The target was an addiction module antitoxin from Alphaproteobacteria, or possibly one domain of it, and the binder was a nanobody.

Target sequence: MPPVEWSLVARADLIGIVDYVSDHSLPAAEALRDALRAKIDRLPERPRAYRKGRVAGTREMVVGRHYVVVYRETPQAIRIMRVLHTARRWP

Starting nanobody: QVQLQESGGGLVQAGGSLRLSCAASGNISIDDFMGWYRQAPGKEREFVAGIIGDITNYADSVKGRFTISRDNAKNTVYLQMNSLKPEDTAVYYCAAFLFSDLTFYWGQGTQVTVSS

Modelled complex:
């Protein structure tokens, strides 16, 4: 199965989200991390399971009620490009 | 999988400076998050500063006074705290977030006390 790689921007996105959610609810932050882990762990098995994204060449995977993972499939990897709150404008 | 040890806390007069250090052991990548949080008595833990690779971020309350840096050869992150105020008094925790397991790791904390 192809490895999952995180762009630097996506890493920063996730840390900001986890930090924000933790300030409001530690249980919600834990739930978000668990949901994200579960979906990302299964993503290499079905890399085309989620809808094509607003940016050409990407797909968008919803996590929980409020977050979207923007990713690309390449021959060598699944690359996480962004992690966004659904209310945030994108691109 | 990662152990973090803070040092450098202490008592300082308002307007003074301190430098905190956090040494990490275990499997941590330059592209994993390292940072500092703090918790004052009766308050929730709050973000202070963080670094991923070369990208730094700061809480508004410390911008311009605190600087985070990383020494990759030593797996150590630093927090230079200048122009300290009594409201900076807290236990300061080093944290790491590893993208291999999507989990935060925490140090034991170091006390910073700023007297007026």
């Amino acid at each position: 199965m192809p490895p999952v790689e995180w762009s630097l921007v996506a890493r920063a996105d996730l840390i900001g989200i986890v930090d924000y959610v933790s300030d409001h609810s530690l249980p919600a932050a834990e739930a978000l991390r668990d949901a994200l882990r579960a979906k990302i762990d299964r993503l290499p098995e079905r890399p085309r399971a989620y809808r094509k994204g607003r940016v050409a060449g990407t797909r968008e995977m919803v996590v929980g009620r409020h977050y979207v993972v923007v990713y690309r499939e390449t021959p060598q990897a699944i690359r996480i490009m962004r992690v966004l709150h659904t209310a945030r404008r994108w691109p | 999988q990662v152990q973090l040890q803070e040092s450098g806390g202490g008592l300082v007069q308002a307007g003074g400076s301190l430098r905190l250090s956090c040494a990490a052991s275990g499997n941590i990548s330059i592209d994993d998050f390292m940072g500092w949080y703090r918790q004052a008595p009766g308050k929730e833990r709050e973000f202070v500063a963080g670094i991923i690779g070369d990208i730094t971020n700061y809480a508004d309350s410390v911008k311009g006074r605190f600087t985070i840096s990383r020494d990759n050869a030593k797996n150590t992150v630093y927090l230079q705290m200048n122009s300290l105020k009594p409201e900076d008094t807290a236990v300061y925790y080093c944290a790491a977030f590893l993208f291999s397991d999507l989990t935060f790791y925490w140090g034991q904390g170091t006390q910073v006390t700023v007297s007026s």

The site was largely helical. Target residues L8, L14, I15, V18 and L36, with W6 on a strand, offered a hydrophobic surface alongside the charged R11, D19 and R37. The starting nanobody met it with all three CDR loops and framework residue Y37.

Each variant was made from the working design, the best so far, and compared with it. All structures and changes in binding were computed, and none was checked by experiment.

## Variant 1: D31P

D31P, in CDR1, was predicted to be deleterious. The aspartate had rested against target R11 and hydrogen-bonded to it through the backbone. Proline restricts backbone geometry and may have disturbed that arrangement, but the variant could not be placed reliably.

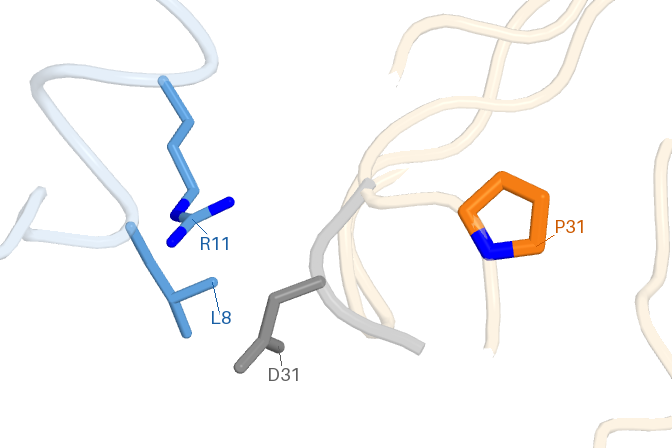
D31P laid onto the earlier pose near target L8 and R11, with the old side chain gray, the new one orange and target residues blue. In every panel, a dashed line is a polar contact in that particular model; some don't hold up in repeat predictions, and the text doesn't count them.

## Variant 2: F99V and T103Q

Predicted affinity decreased with the CDR3 pair F99V and T103Q. Binder F99 had nestled against target W6, R11, L14 and I15, whereas T103 only grazed target R37. Valine's shorter reach was a plausible cause, though the new contacts were uncertain and the two effects could not be separated.

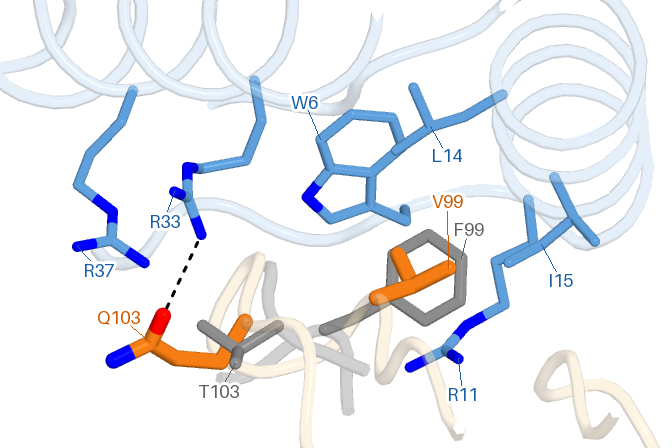
F99V and T103Q with target W6, R11, L14, I15, R33 and R37.

## Variant 3: F99Q

F99Q alone was predicted to bind far worse, and no dependable binding mode emerged. Glutamine put a flexible, polar amide in place of the ring, probably a poor match for target W6, L14 and I15.

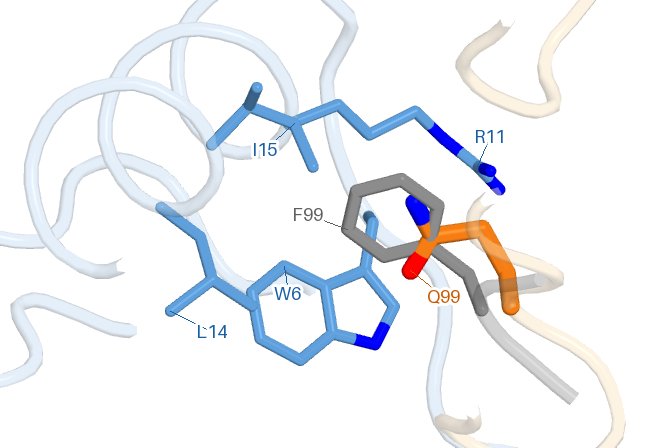
F99Q on the earlier pose, beside target W6, R11, L14 and I15.

## Variant 4: D32R

The CDR1 charge reversal D32R was predicted to destabilize the complex. Binder D32 had formed a salt bridge with target R11. The new arginine's position was uncertain, but it presumably replaced attraction with repulsion.

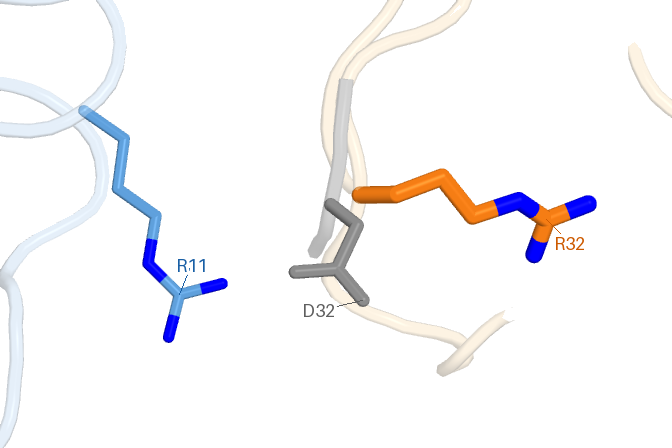
D32R and target R11.

## Variant 5: F97N and F99Y

Together, F97N and F99Y in CDR3 sharply decreased predicted affinity. Both phenylalanines had covered target L14 and I15, and the variant had no convincing placement. A small amide and an added hydroxyl are each costly to bury without a hydrogen-bond partner, so either could have contributed.

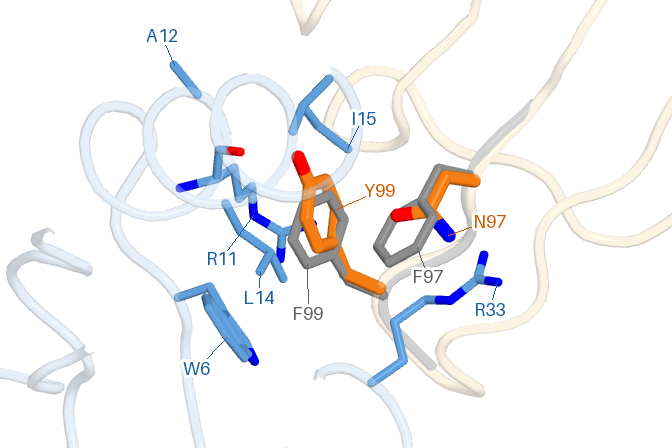
F97N and F99Y on the earlier pose, with target W6, R11, A12, L14, I15 and R33.

## Variant 6: F33I

F33I, in CDR1, was predicted to be strongly deleterious. The phenylalanine had lain against target I15, and the isoleucine's contacts could not be established. Hydrophobicity alone was apparently insufficient in this design, perhaps because a branched side chain fitted differently from a flat ring.

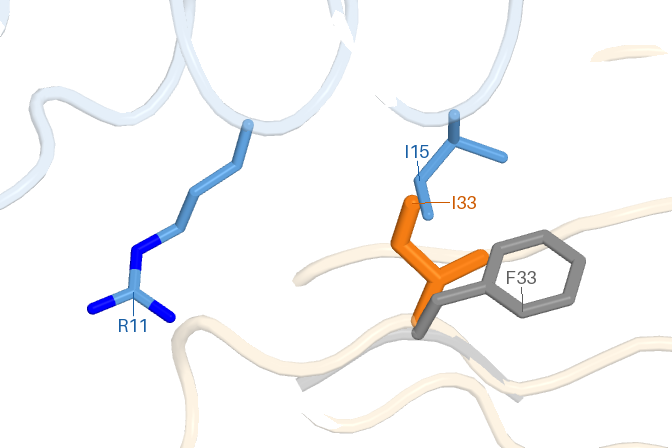
F33I overlaid on the earlier pose next to target I15.

## Variant 7: F99E

With F99E, the nanobody was predicted to bind much worse. No trustworthy geometry resulted, but exchanging the ring beside target W6, L14 and I15 for a carboxylate likely cost more than any attraction to target R11 could repay.

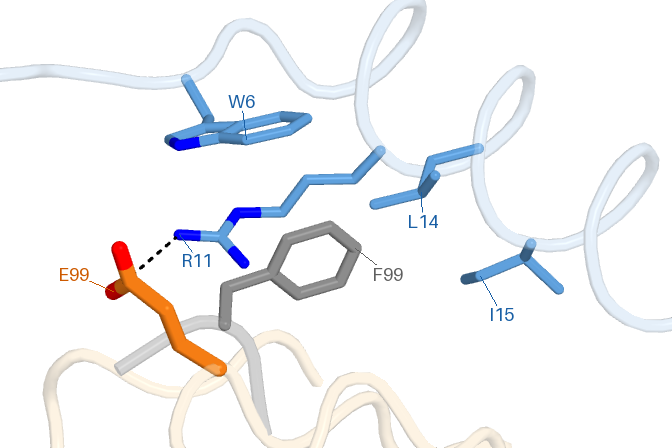
F99E among target W6, R11, L14 and I15.

## Variant 8: I52F

In CDR2, I52F decreased predicted affinity. Isoleucine had leaned on target R11, whose long aliphatic stem can support nonpolar packing. The larger ring may have crowded that spot, although the model was too uncertain to show it.

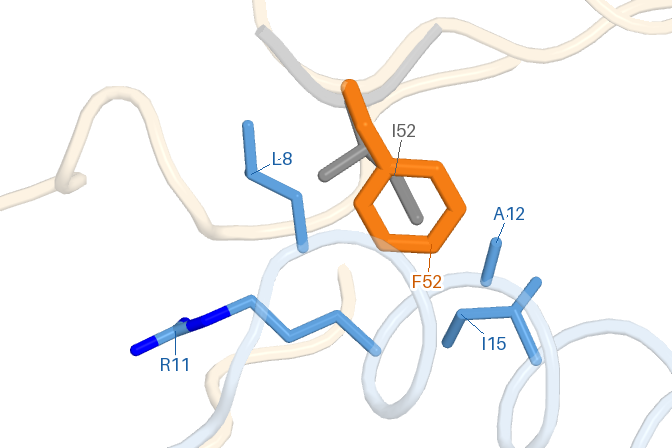
I52F on the earlier pose, near target L8, R11, A12 and I15.

## Variant 9: I52E

I52E was predicted to destabilize the complex severely. An acid near target R11 might seem attractive, yet no well-defined complex emerged. Together with the phenylalanine result, this suggested that the position suited a moderately sized aliphatic side chain.

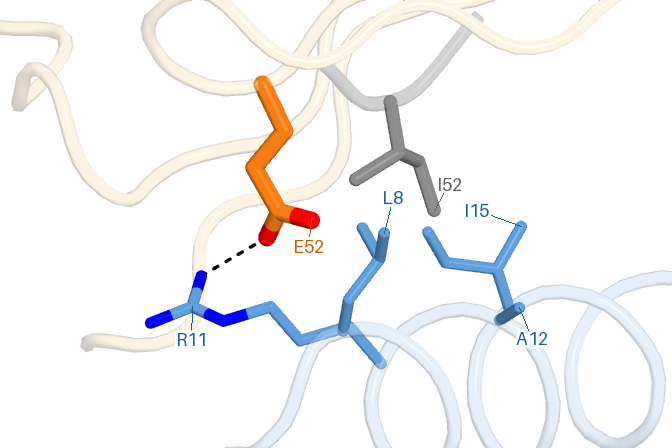
I52E with target L8, R11, A12 and I15.

## Variant 10: D32P

The D32P variant was predicted to bind worse, and its orientation was unresolved. Like arginine, proline could not keep the salt bridge to target R11, which was the simplest explanation for both results.

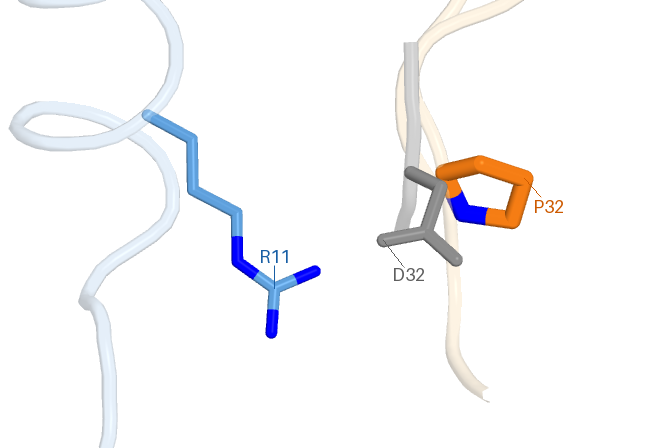
D32P beside target R11.

## Variant 11: F33S

Predicted affinity fell steeply with F33S. Serine offered much less surface to target I15 than the ring had, and the nanobody could not be positioned with confidence. As with isoleucine, the starting design seemed to tolerate loss of this ring poorly.

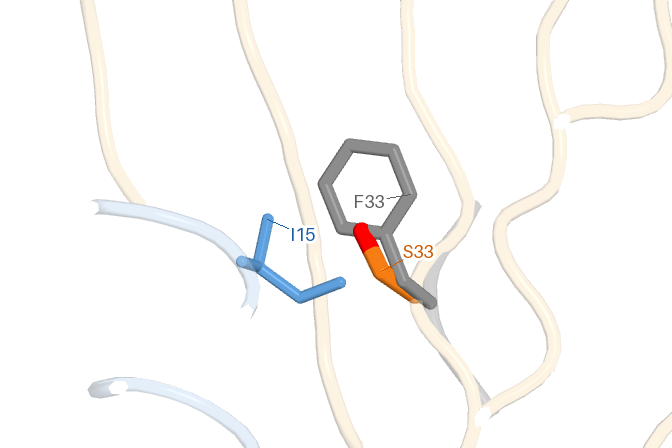
F33S laid onto the earlier pose at target I15.

## Variant 12: D101E

D101E, in CDR3, was predicted to be neutral. Both residues hydrogen-bonded to target R37 through the backbone, which probably explained why an extra methylene mattered little. The starting sequence remained the working design.

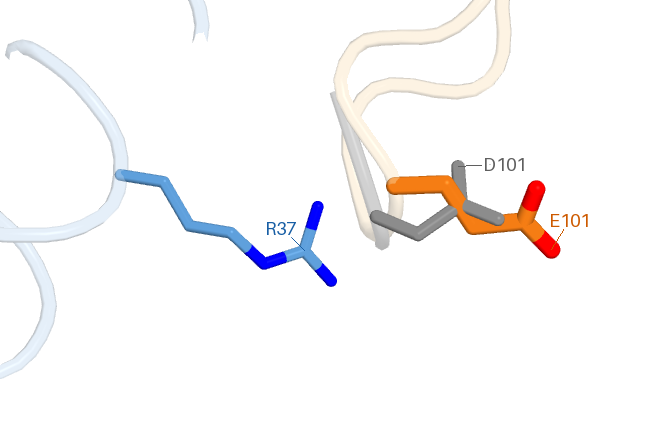
D101E and target R37.

## Variant 13: D31Y

D31Y greatly increased predicted affinity and was carried into the working design. Tyrosine kept the same backbone hydrogen bond and packing with target R11, so the contacts did not explain the gain. Its broad ring may have covered the arginine better, or been easier to bury than a carboxylate.

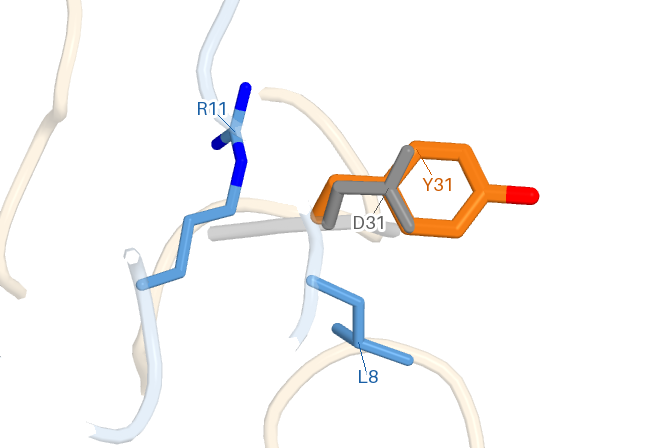
D31Y with target L8 and R11.

## Variant 14: F33S and T103E

Combining F33S in CDR1 with T103E in CDR3 was predicted to be strongly beneficial, and both joined the working design. Where threonine had only brushed target R33 and R37, glutamate formed salt bridges with them, while the serine still touched target I15.

The nanobody also shifted. Its Y37 traded a hydrogen bond to target D19 for one to S22 and settled against target S22 and L26, while binder I55 left target L8.

The salt bridges were an appealing explanation, since F33S alone had been predicted to do much harm. However, T103E was never tried alone, binder Y31 was now present, and the smaller serine may have allowed the shift, so the gain belonged to the pair.

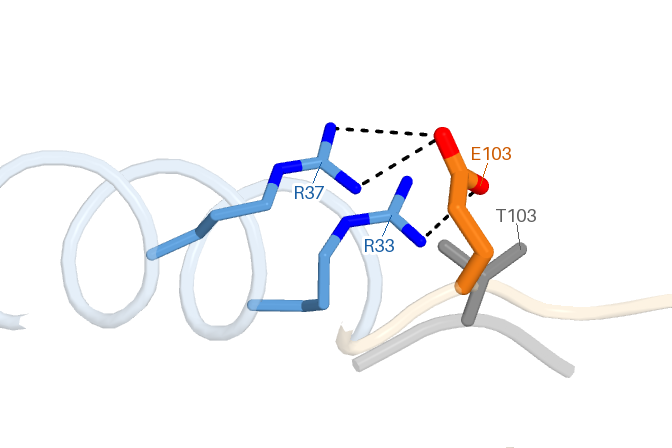
T103E with target R33 and R37.

## Variant 15: F99E

Repeated in the new working design, F99E was again predicted to be highly deleterious and gave no reliable structure. Binder F99 had kept its contacts with target W6, R11, L14 and I15 through the shift, and that patch apparently still needed a nonpolar partner.

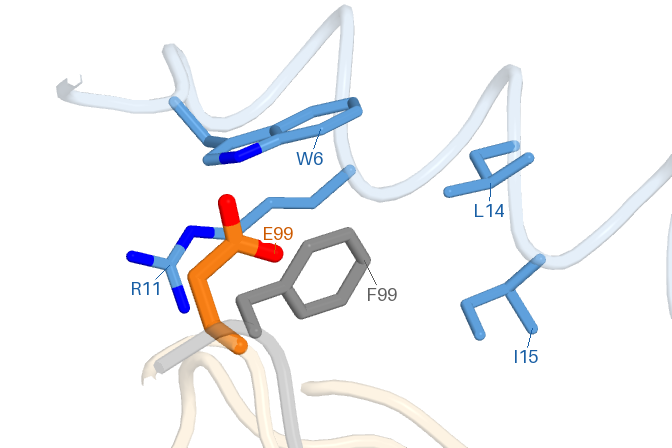
F99E on the preceding design's pose, with target W6, R11, L14 and I15.

## Variant 16: D32E and L102Y

Predicted affinity dropped sharply with D32E in CDR1 and L102Y in CDR3. The longer acid preserved the salt bridge to target R11. Leucine had fitted against target W6, R33, L36 and R37. Tyrosine gained a hydrogen bond to that tryptophan but lost the L36 contact and the backbone hydrogen bonds to both arginines.

Elsewhere, binder Y37 returned from target S22 and L26 to D19, and binder I52 picked up target L8 and A12. Disturbed CDR3 seating was a plausible cause, though D32E could not be excluded.

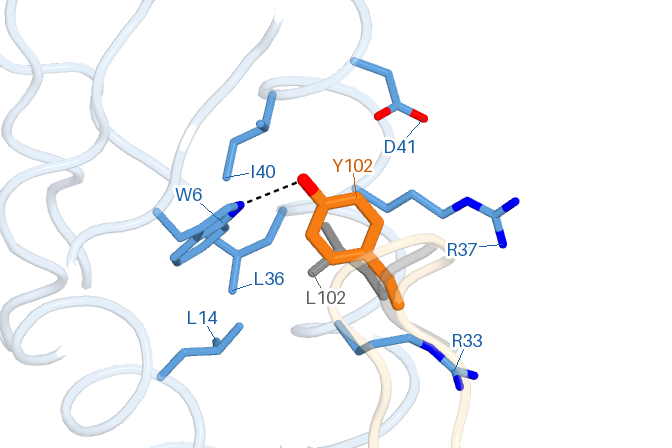
L102Y with target W6, L14, R33, L36, R37, I40 and D41.

## Variant 17: D32V and D101E

D32V with D101E was predicted to destabilize the complex greatly. Valine gave up the salt bridge to target R11 and found no lasting contact, while binder F104 lost its packing against target E30 and R33. Binder E101 kept the backbone bond to target R37. Because D101E alone had appeared neutral, albeit in the starting design, D32V was the likelier cause.

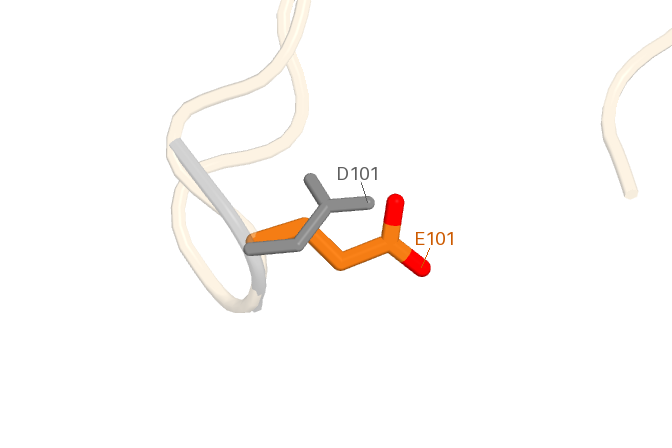
D101E, with no target residue near enough to be drawn.

## Variant 18: G50A and F97Y

The variant carrying G50A in CDR2 and F97Y in CDR3 was predicted to bind far worse. The glycine had scarcely reached target D19, and the phenylalanine had sat against target L14, I15 and R33. An added methyl or hydroxyl might have crowded the interface, but the geometry was uncertain and neither substitution was isolated.

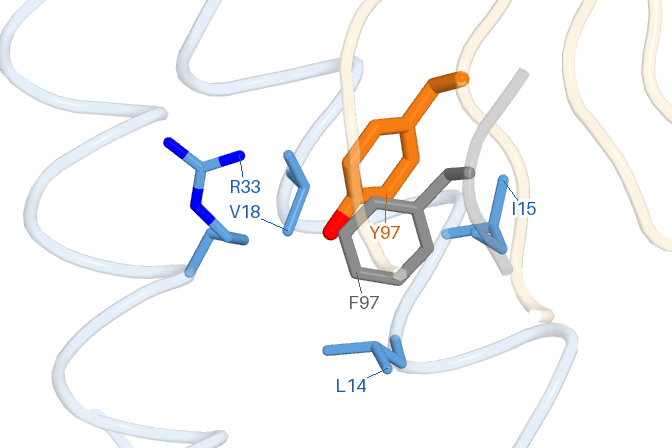
F97Y with target L14, I15, V18 and R33.

## Variant 19: L102F

L102F left predicted affinity essentially unchanged and was not kept. Phenylalanine retained leucine's packing partners and also reached target L14. It held the backbone hydrogen bond to target R33 but lost the one to R37, so gain and loss may have cancelled.

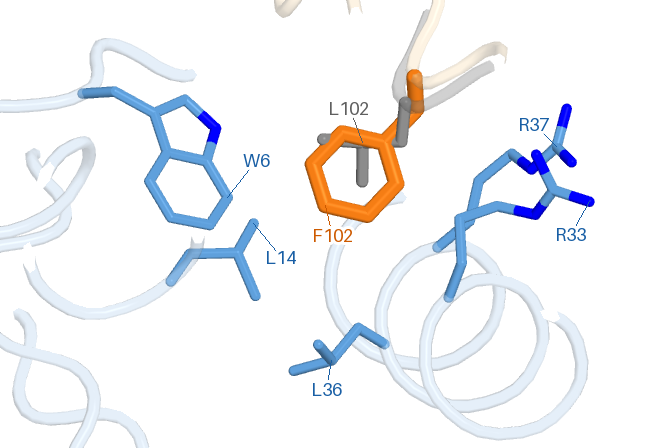
L102F with target W6, L14, R33, L36 and R37.

## The final design

The best design was variant 14, carrying D31Y, F33S and T103E. It was predicted to bind far better than the start, with a confidently modelled interface.

Final sequence: QVQLQESGGGLVQAGGSLRLSCAASGNISIYDSMGWYRQAPGKEREFVAGIIGDITNYADSVKGRFTISRDNAKNTVYLQMNSLKPEDTAVYYCAAFLFSDLEFYWGQGTQVTVSS

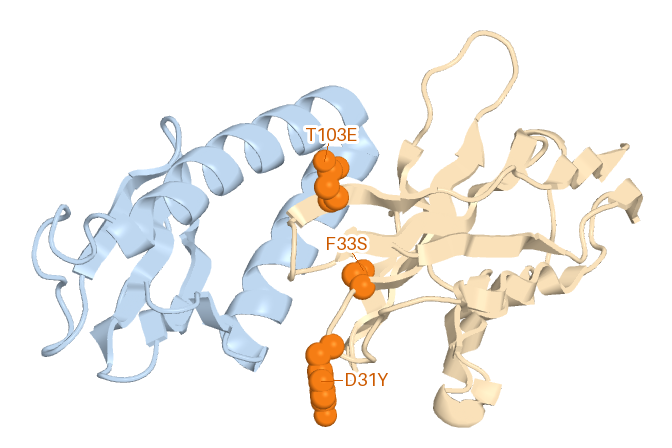
The final complex, with the target pale blue, the binder pale orange and the side chains changed from the start as orange spheres.

## What the target wanted

The predictions favored a hydrophobic CDR3 flanked by acids. Binder F97 and F99 covered target L14 and I15, with F99 also reaching W6. Every replacement of F99 came with lower predicted affinity, while the evidence for F97 came only from pairs. Binder position 102 accepted leucine or phenylalanine against target W6 and L36.

Around target R11, the preferred binder residues were tyrosine at 31, aspartate at 32 and isoleucine at 52. Binder E103, bridging target R33 and R37, was favored together with serine at 33. Position 101 bonded through its backbone and tolerated either acid.

The predictions argued against polar or charged side chains at binder position 99, a ring or an acid at 52, proline at 31, losing the acid at 32, and removing F33 from the starting design without other changes. A nearby target arginine was not enough to make an acid favorable where it displaced hydrophobic packing.